A binder at this site on a bacterial DUF1273 family protein had to meet several kinds of chemistry at once. The target offered the backbone hydrogen-bonding groups of a strand running from leucine through alanine, beside a helix that mixed exposed hydrocarbon with amides and acids. Covering such a surface costs its polar groups their water, so a binder must supply replacement partners while fitting the nonpolar patches.

Target sequence: MENEKRLHRCCFTGHRLEKLSLSENEVKHLLEKAIDNAIADGYVTFITGMAKGTDIWAAEIVLEKKKRNDALRLICAIPHPDFEKRRGFFEERRYNRILKNADYVTIISDHYYRACYQKRNEWMVDRSSLVIAV

Starting minibinder, 69 residues: RAPLLAIYVDVRRGRGITLVDMDDGSRVRIEFADFDTAEEFVARVREEVPDFEFSDSLLLILAYLFRRR

All structures and outcomes here were computed rather than measured. In the starting model, binder Ile7, Val9 and Val11 paired backbone to backbone with target Ala133, Val131 and Ser129, while the binder's second helix lay against the target helix carrying Val125. Each variant was made from, and compared with, the best design so far.

Variant 1 changed binder Leu4 to Glu and Ile61 to Arg, and was predicted to bind worse. No reliable pose emerged. Leu4, in a loop, had only grazed target Leu30, whereas Ile61, in the second helix, had packed against target Thr13 and Val125. Burying a charge there may have been costly, although neither mutation was tested alone.

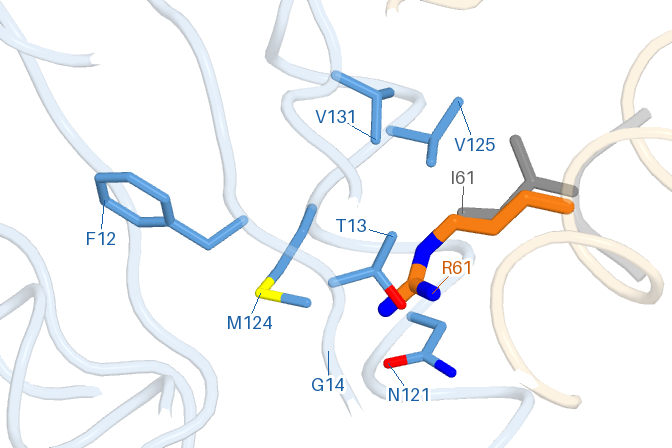
Binder Ile61 to Arg, overlaid on the earlier pose near target Thr13, Val125 and Val131, with the old side chain gray, the new one orange and target residues blue. The close-ups each come from a single predicted structure, whose polar contacts are dashed; the text follows the consensus of the predictions, so the two can differ.

Variant 2 combined Ala6 to Phe with Ile61 to Met, and predicted binding was about unchanged. In a shifted pose, Phe6 on the first strand reached target Leu30, Leu31, Ala34 and Val134, while Met61 left target Thr13 for Ser128, Ser129 and Val131. Binder Val9 and Val11 lost some packing, perhaps offsetting the gains. The starting design was retained.

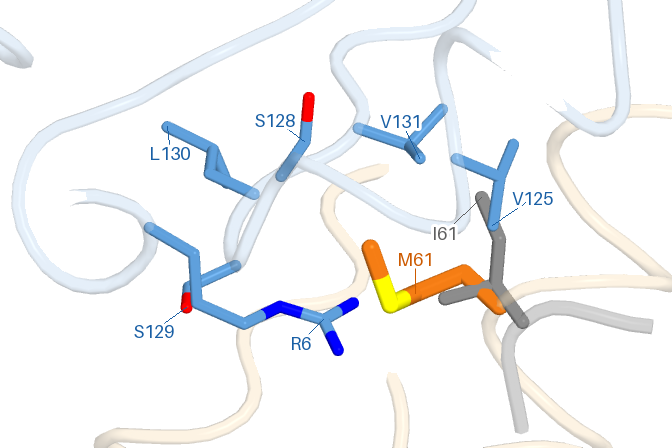
Binder Ile61 to Met near target Val125, Ser128, Ser129 and Val131, with the old binder overlaid on the new pose.

In variant 3, Ile7 to Met and Phe54 to Leu had a negative predicted effect. The complex could not be modelled with confidence. Loop residue Phe54 had no stable target contact, but Ile7 had both paired with and packed against target Ala133. Branching at the beta carbon favors strands, so methionine may have supported this pairing less well.

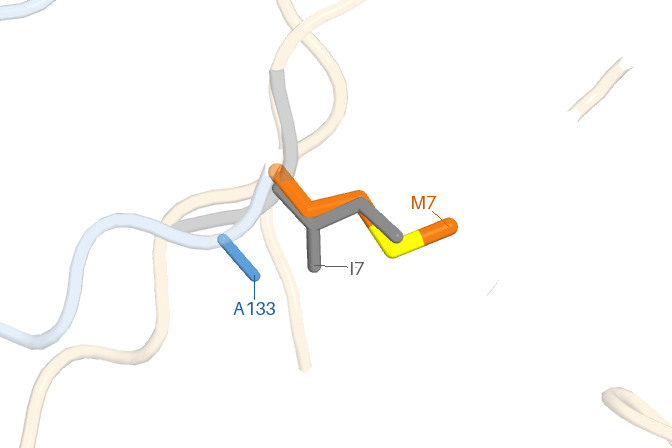
Binder Ile7 to Met beside target Ala133.

Tyr8 to Trp and Val11 to His, in variant 4, were together predicted to impair binding. Tyr8 had hydrogen-bonded to the backbone of target Ala34 and packed on Leu130; Val11, just past the first strand, had nestled against target Val125 and Ser128 through Leu130. Both replacements were bulkier and may not have fitted, but no dependable pose was available to check.

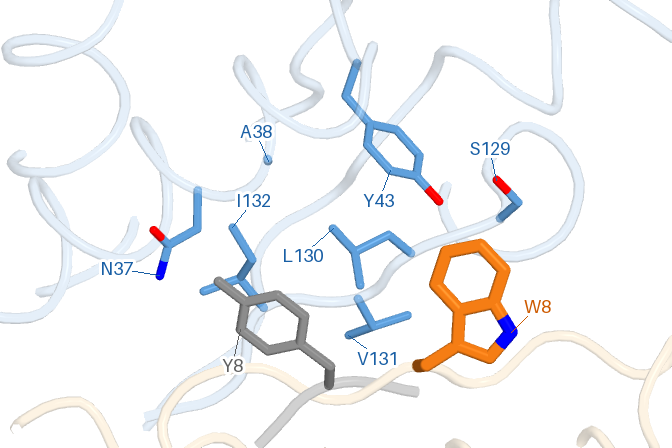
Binder Tyr8 to Trp near target Asn37, Tyr43, Leu130 and Ile132.

Variant 5 carried Leu5 to Gln and Ile61 to Leu, and the modelled interaction got weaker. The pose was again uncertain. Leu5, on the first strand, had only brushed target Leu30, so the better-packed position 61 was the likelier cause.

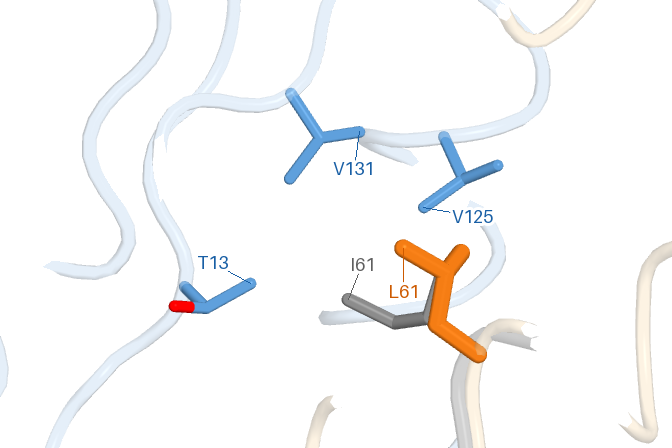
Binder Ile61 to Leu near target Thr13, Val125 and Val131.

Variant 6 changed Tyr64 to Met and Arg68 to Asn, a pair predicted to be harmful. It gave no trustworthy pose. Both helix residues had engaged target Asp126, Tyr64 by a hydrogen bond and Arg68 by a salt bridge, and the tyrosine had also covered target Glu122 and Val125. Losing the hydroxyl and the charge plausibly outweighed any relief of repulsion from target Arg6.

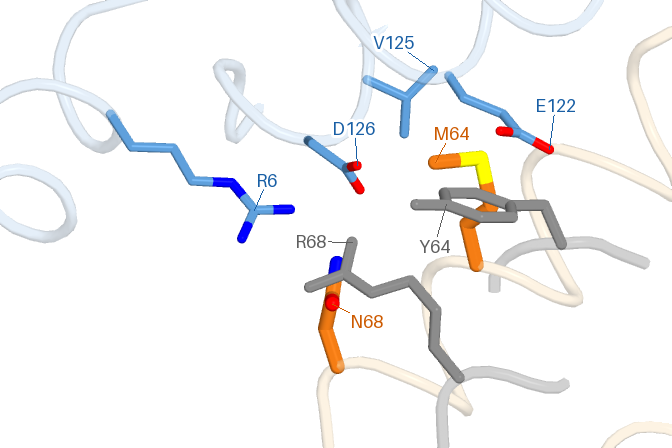
Binder Tyr64 to Met and Arg68 to Asn near target Arg6, Glu122, Val125 and Asp126.

Variant 7, Ile61 to Leu alone, was predicted to bind worse. This mutation was enough to leave the pose in doubt. Leucine and isoleucine are equally large and similarly hydrophobic but branch at different carbons, which suggested that shape mattered against target Thr13 and Val125.

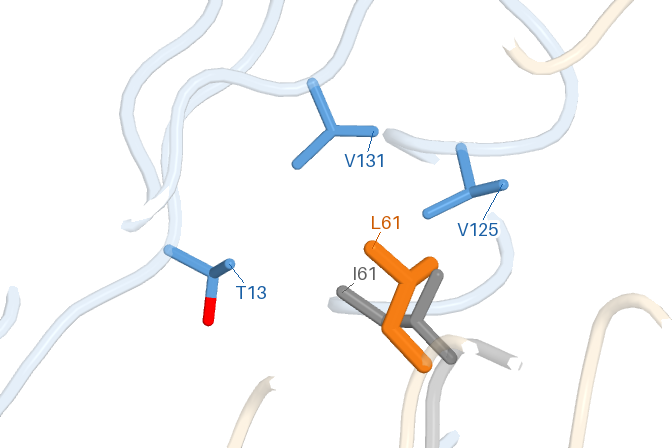
Binder Ile61 to Leu among target Thr13, Val125 and Val131.

For variant 8, Phe54 to Leu with Leu60 to Ser, the predicted effect was positive. Position 54 still had no lasting contact, and position 60 in the helix gave up its packing on target Gln118. The hydrogen bond to target Thr13 passed from binder Ser57 to Ser55. Serine may have suited the polar surroundings, but the contacts did not clearly explain the gain. Both mutations were carried forward.

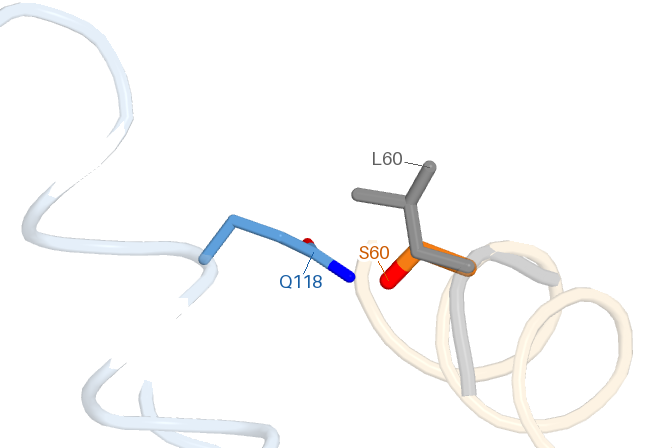
Binder Leu60 to Ser beside target Gln118.

Variant 9, Ala6 to Val with Ser55 to Ala, was predicted to impair binding. Val6 packed on target Ala34 and Val134, but Ala55 lacked the hydroxyl that had bonded to target Thr13. Polar links to target Lys33 and Asn37 also disappeared, and the added packing apparently did not compensate.

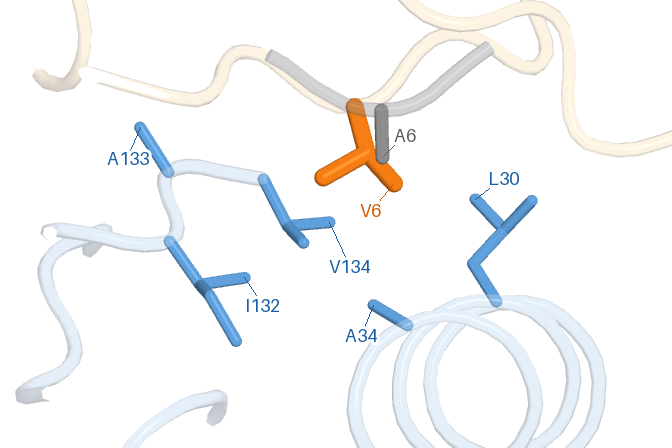
Binder Ala6 to Val near target Leu30, Ala34 and Val134.

With Asp21 to Glu and Phe32 to Val in variant 10, the modelled interaction got stronger. Glu21, on the second strand, was one methylene longer and hydrogen-bonded to target Asn37, which aspartate had not. Loop position 32 stayed off the target, while the backbone of binder Glu53 gained a bond to target His15. Both mutations were kept, though their contributions could not be separated.

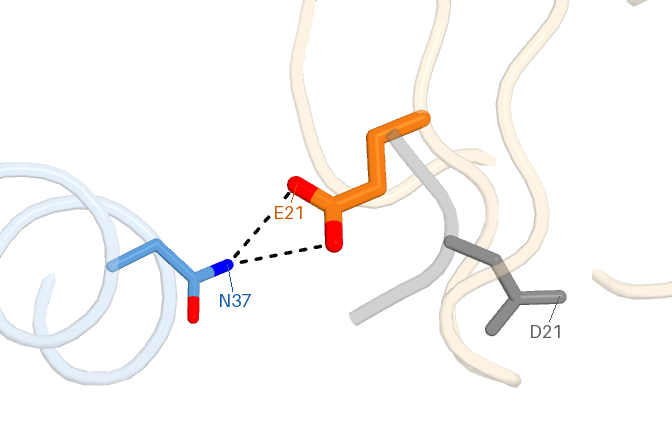
Binder Asp21 to Glu beside target Asn37.

Variant 11 changed Arg67 to Pro and was predicted to bind worse. The salt bridge to target Glu122 vanished, as did the neighboring one between binder Arg68 and target Asp126. Proline has neither a charge nor a backbone NH, so it probably disturbed the end of the helix as well.

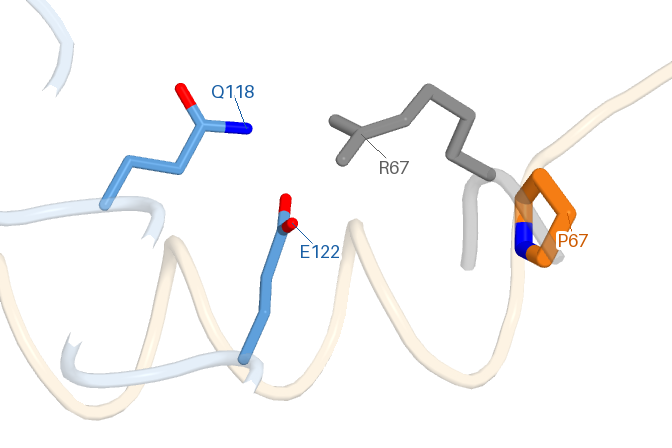
Binder Arg67 to Pro near target Gln118 and Glu122.

Glu21 to Met, in variant 12, was predicted to be harmless but no improvement. Methionine packed against target Asn37 in place of the hydrogen bond, suggesting that this bond was not essential. Glu21 stayed.

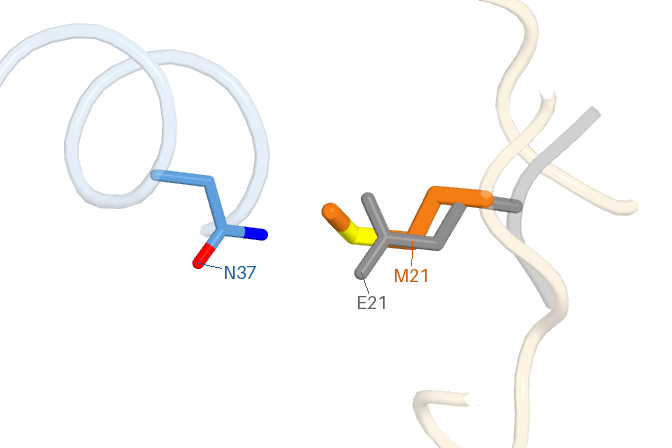
Binder Glu21 to Met beside target Asn37.

Variant 13 changed Pro3 to Arg, which was predicted to improve binding. Proline had made no regular contact from this loop, and arginine only skimmed target Glu18, Leu20 and Ser21. The pose shifted, bringing binder Leu4, Leu5 and Ala6 onto target Leu17, Leu22 and Val134, respectively. The benefit may therefore have been indirect, through a freer backbone. Arg3 was carried forward.

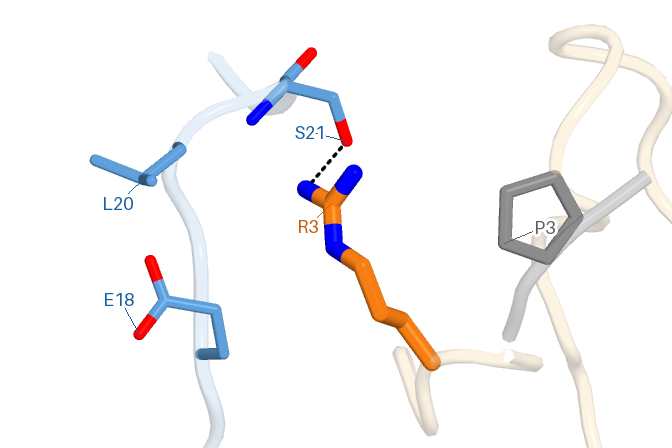
Binder Pro3 to Arg near target Glu18, Leu20 and Ser21, with the old binder overlaid on the new pose.

Variant 14 paired Leu5 to Ala with Ser57 to Gly and was predicted to bind better. Position 5 lost its packing on target Leu22, and position 57 in the helix lost a hydrogen bond to target His15. Yet the pose moved again, and binder Val11 gained packing on target Val125, Ser128 and Leu130. Smaller side chains may have let the binder settle more closely there. Both mutations were kept.

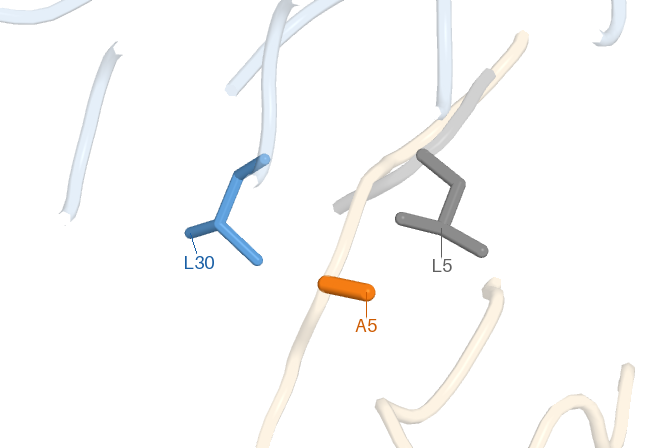
Binder Leu5 to Ala near target Leu30, with the old binder overlaid on the new pose.

In variant 15, Leu4 to Tyr and Val11 to Leu had a strongly negative predicted effect. Tyr4 packed on target Leu22 and Leu30, but Leu11 lost target Leu130. Backbone hydrogen bonds from binder Glu53, Leu58 and Ser60 to target His15, Thr13 and Gln118 also disappeared, as though the binder had been levered away.

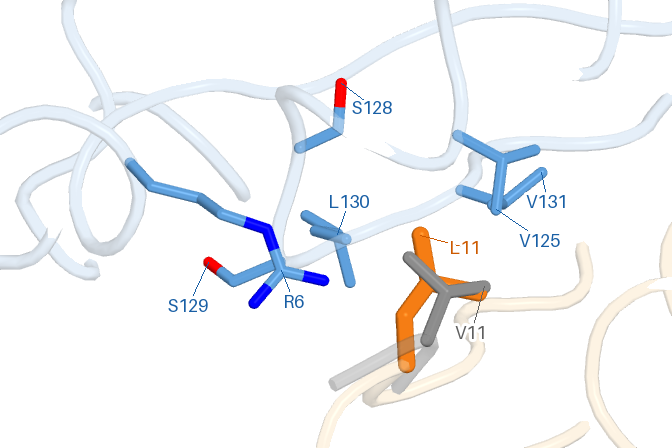
Binder Val11 to Leu near target Val125 and Ser128 through Val131.

Variant 16 combined Val11 to Leu with Ile61 to Met, and the modelled interaction got much weaker. Leu11 retained only target Ser129, while Met61 traded target Val131 for Asn121. Methionine had been tolerated in variant 2, albeit in a different background, so suspicion fell mainly on leucine.

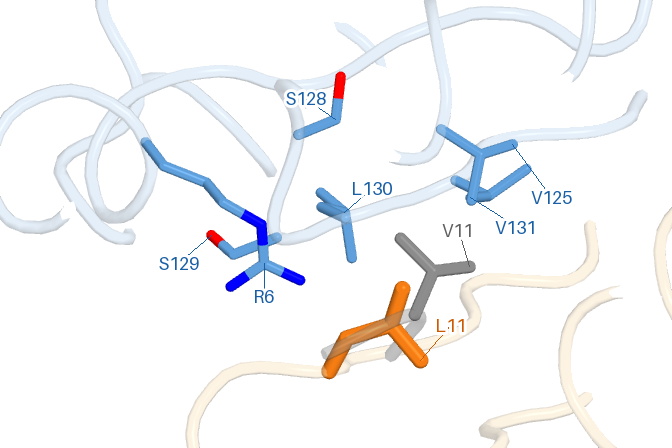
Binder Val11 to Leu near target Val125, Ser129 and Val131.

Variant 17, Val11 to Leu alone, was predicted to bind far worse. The backbone bond to target Ser129 survived, but the pose shifted and all of this residue's packing was lost. One extra methylene was thus sufficient, probably because valine already filled the available space.

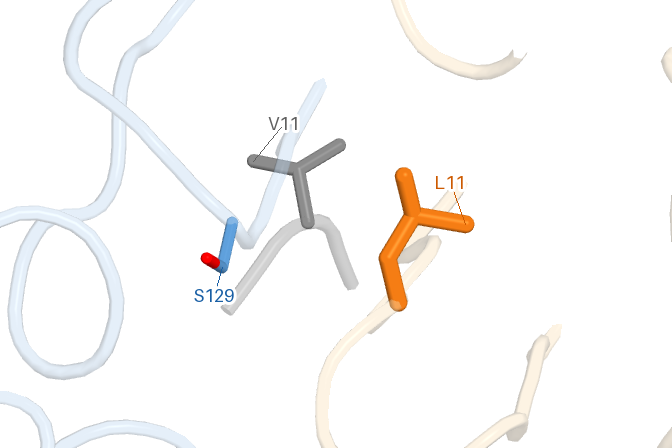
Binder Val11 to Leu beside target Ser129, with the old binder overlaid on the new pose.

Val11 to Ile and Gly57 to Asp, in variant 18, were predicted to be very harmful together. Ile11 kept valine's branching but lost target Val125, Leu130 and Val131. Asp57 hydrogen-bonded to target Asn121, while binder Leu58 and Ser60 lost their backbone bonds to the target. Crowding at either mutated position could have been responsible.

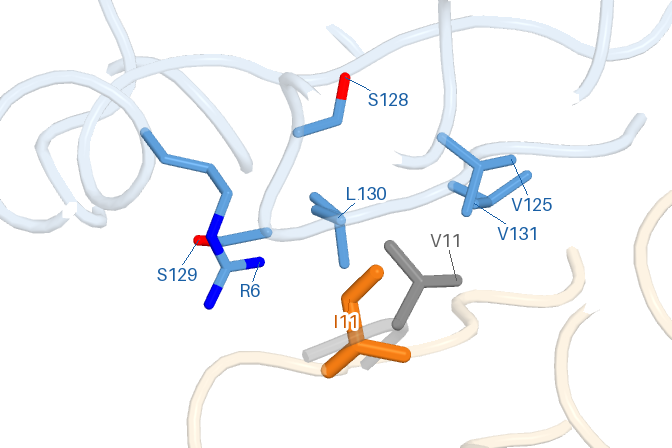
Binder Val11 to Ile near target Val125 and Ser128 through Val131.

The best design overall was variant 14, predicted to bind far better than the start and with a confidently modelled interface. It carried Arg3, Ala5, Glu21, Val32, Leu54, Gly57 and Ser60.

Final sequence: RARLAAIYVDVRRGRGITLVEMDDGSRVRIEVADFDTAEEFVARVREEVPDFELSDGLLSILAYLFRRR

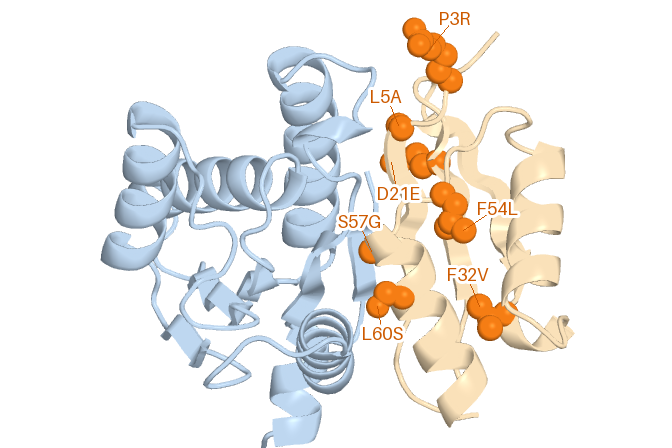
The final complex, with the target pale blue, the binder pale orange and side chains that differ from the start as orange spheres.

The predictions favored a binder that paired with the target strand through Ile7, Val9 and Val11, with Tyr8 packing alongside and bonding to target Asn37. Around target Val125 and Val131, they favored closely fitted, beta-branched hydrocarbon: valine at binder position 11 and isoleucine at 61. Leucine was predicted to be harmful at either position, and every variant that enlarged position 11 fared worse.

On the target's polar helix, the models favored binder Tyr64, Arg67 and Arg68 facing target Glu122 and Asp126, and disfavored proline at 67. Binder Ser60 ultimately hydrogen-bonded to target Gln118 and Asn121, while Ser55 and Leu58 lay against the target stretch from Thr13 to His15 and Asp56 paired with target Lys19. Small residues at binder positions 5, 57 and 60 accompanied predicted gains, though always in paired mutations, and Arg3 was predicted to help on its own. Above all, the predictions argued against adding bulk at the expense of the close fit around Val11 and the backbone hydrogen bonds.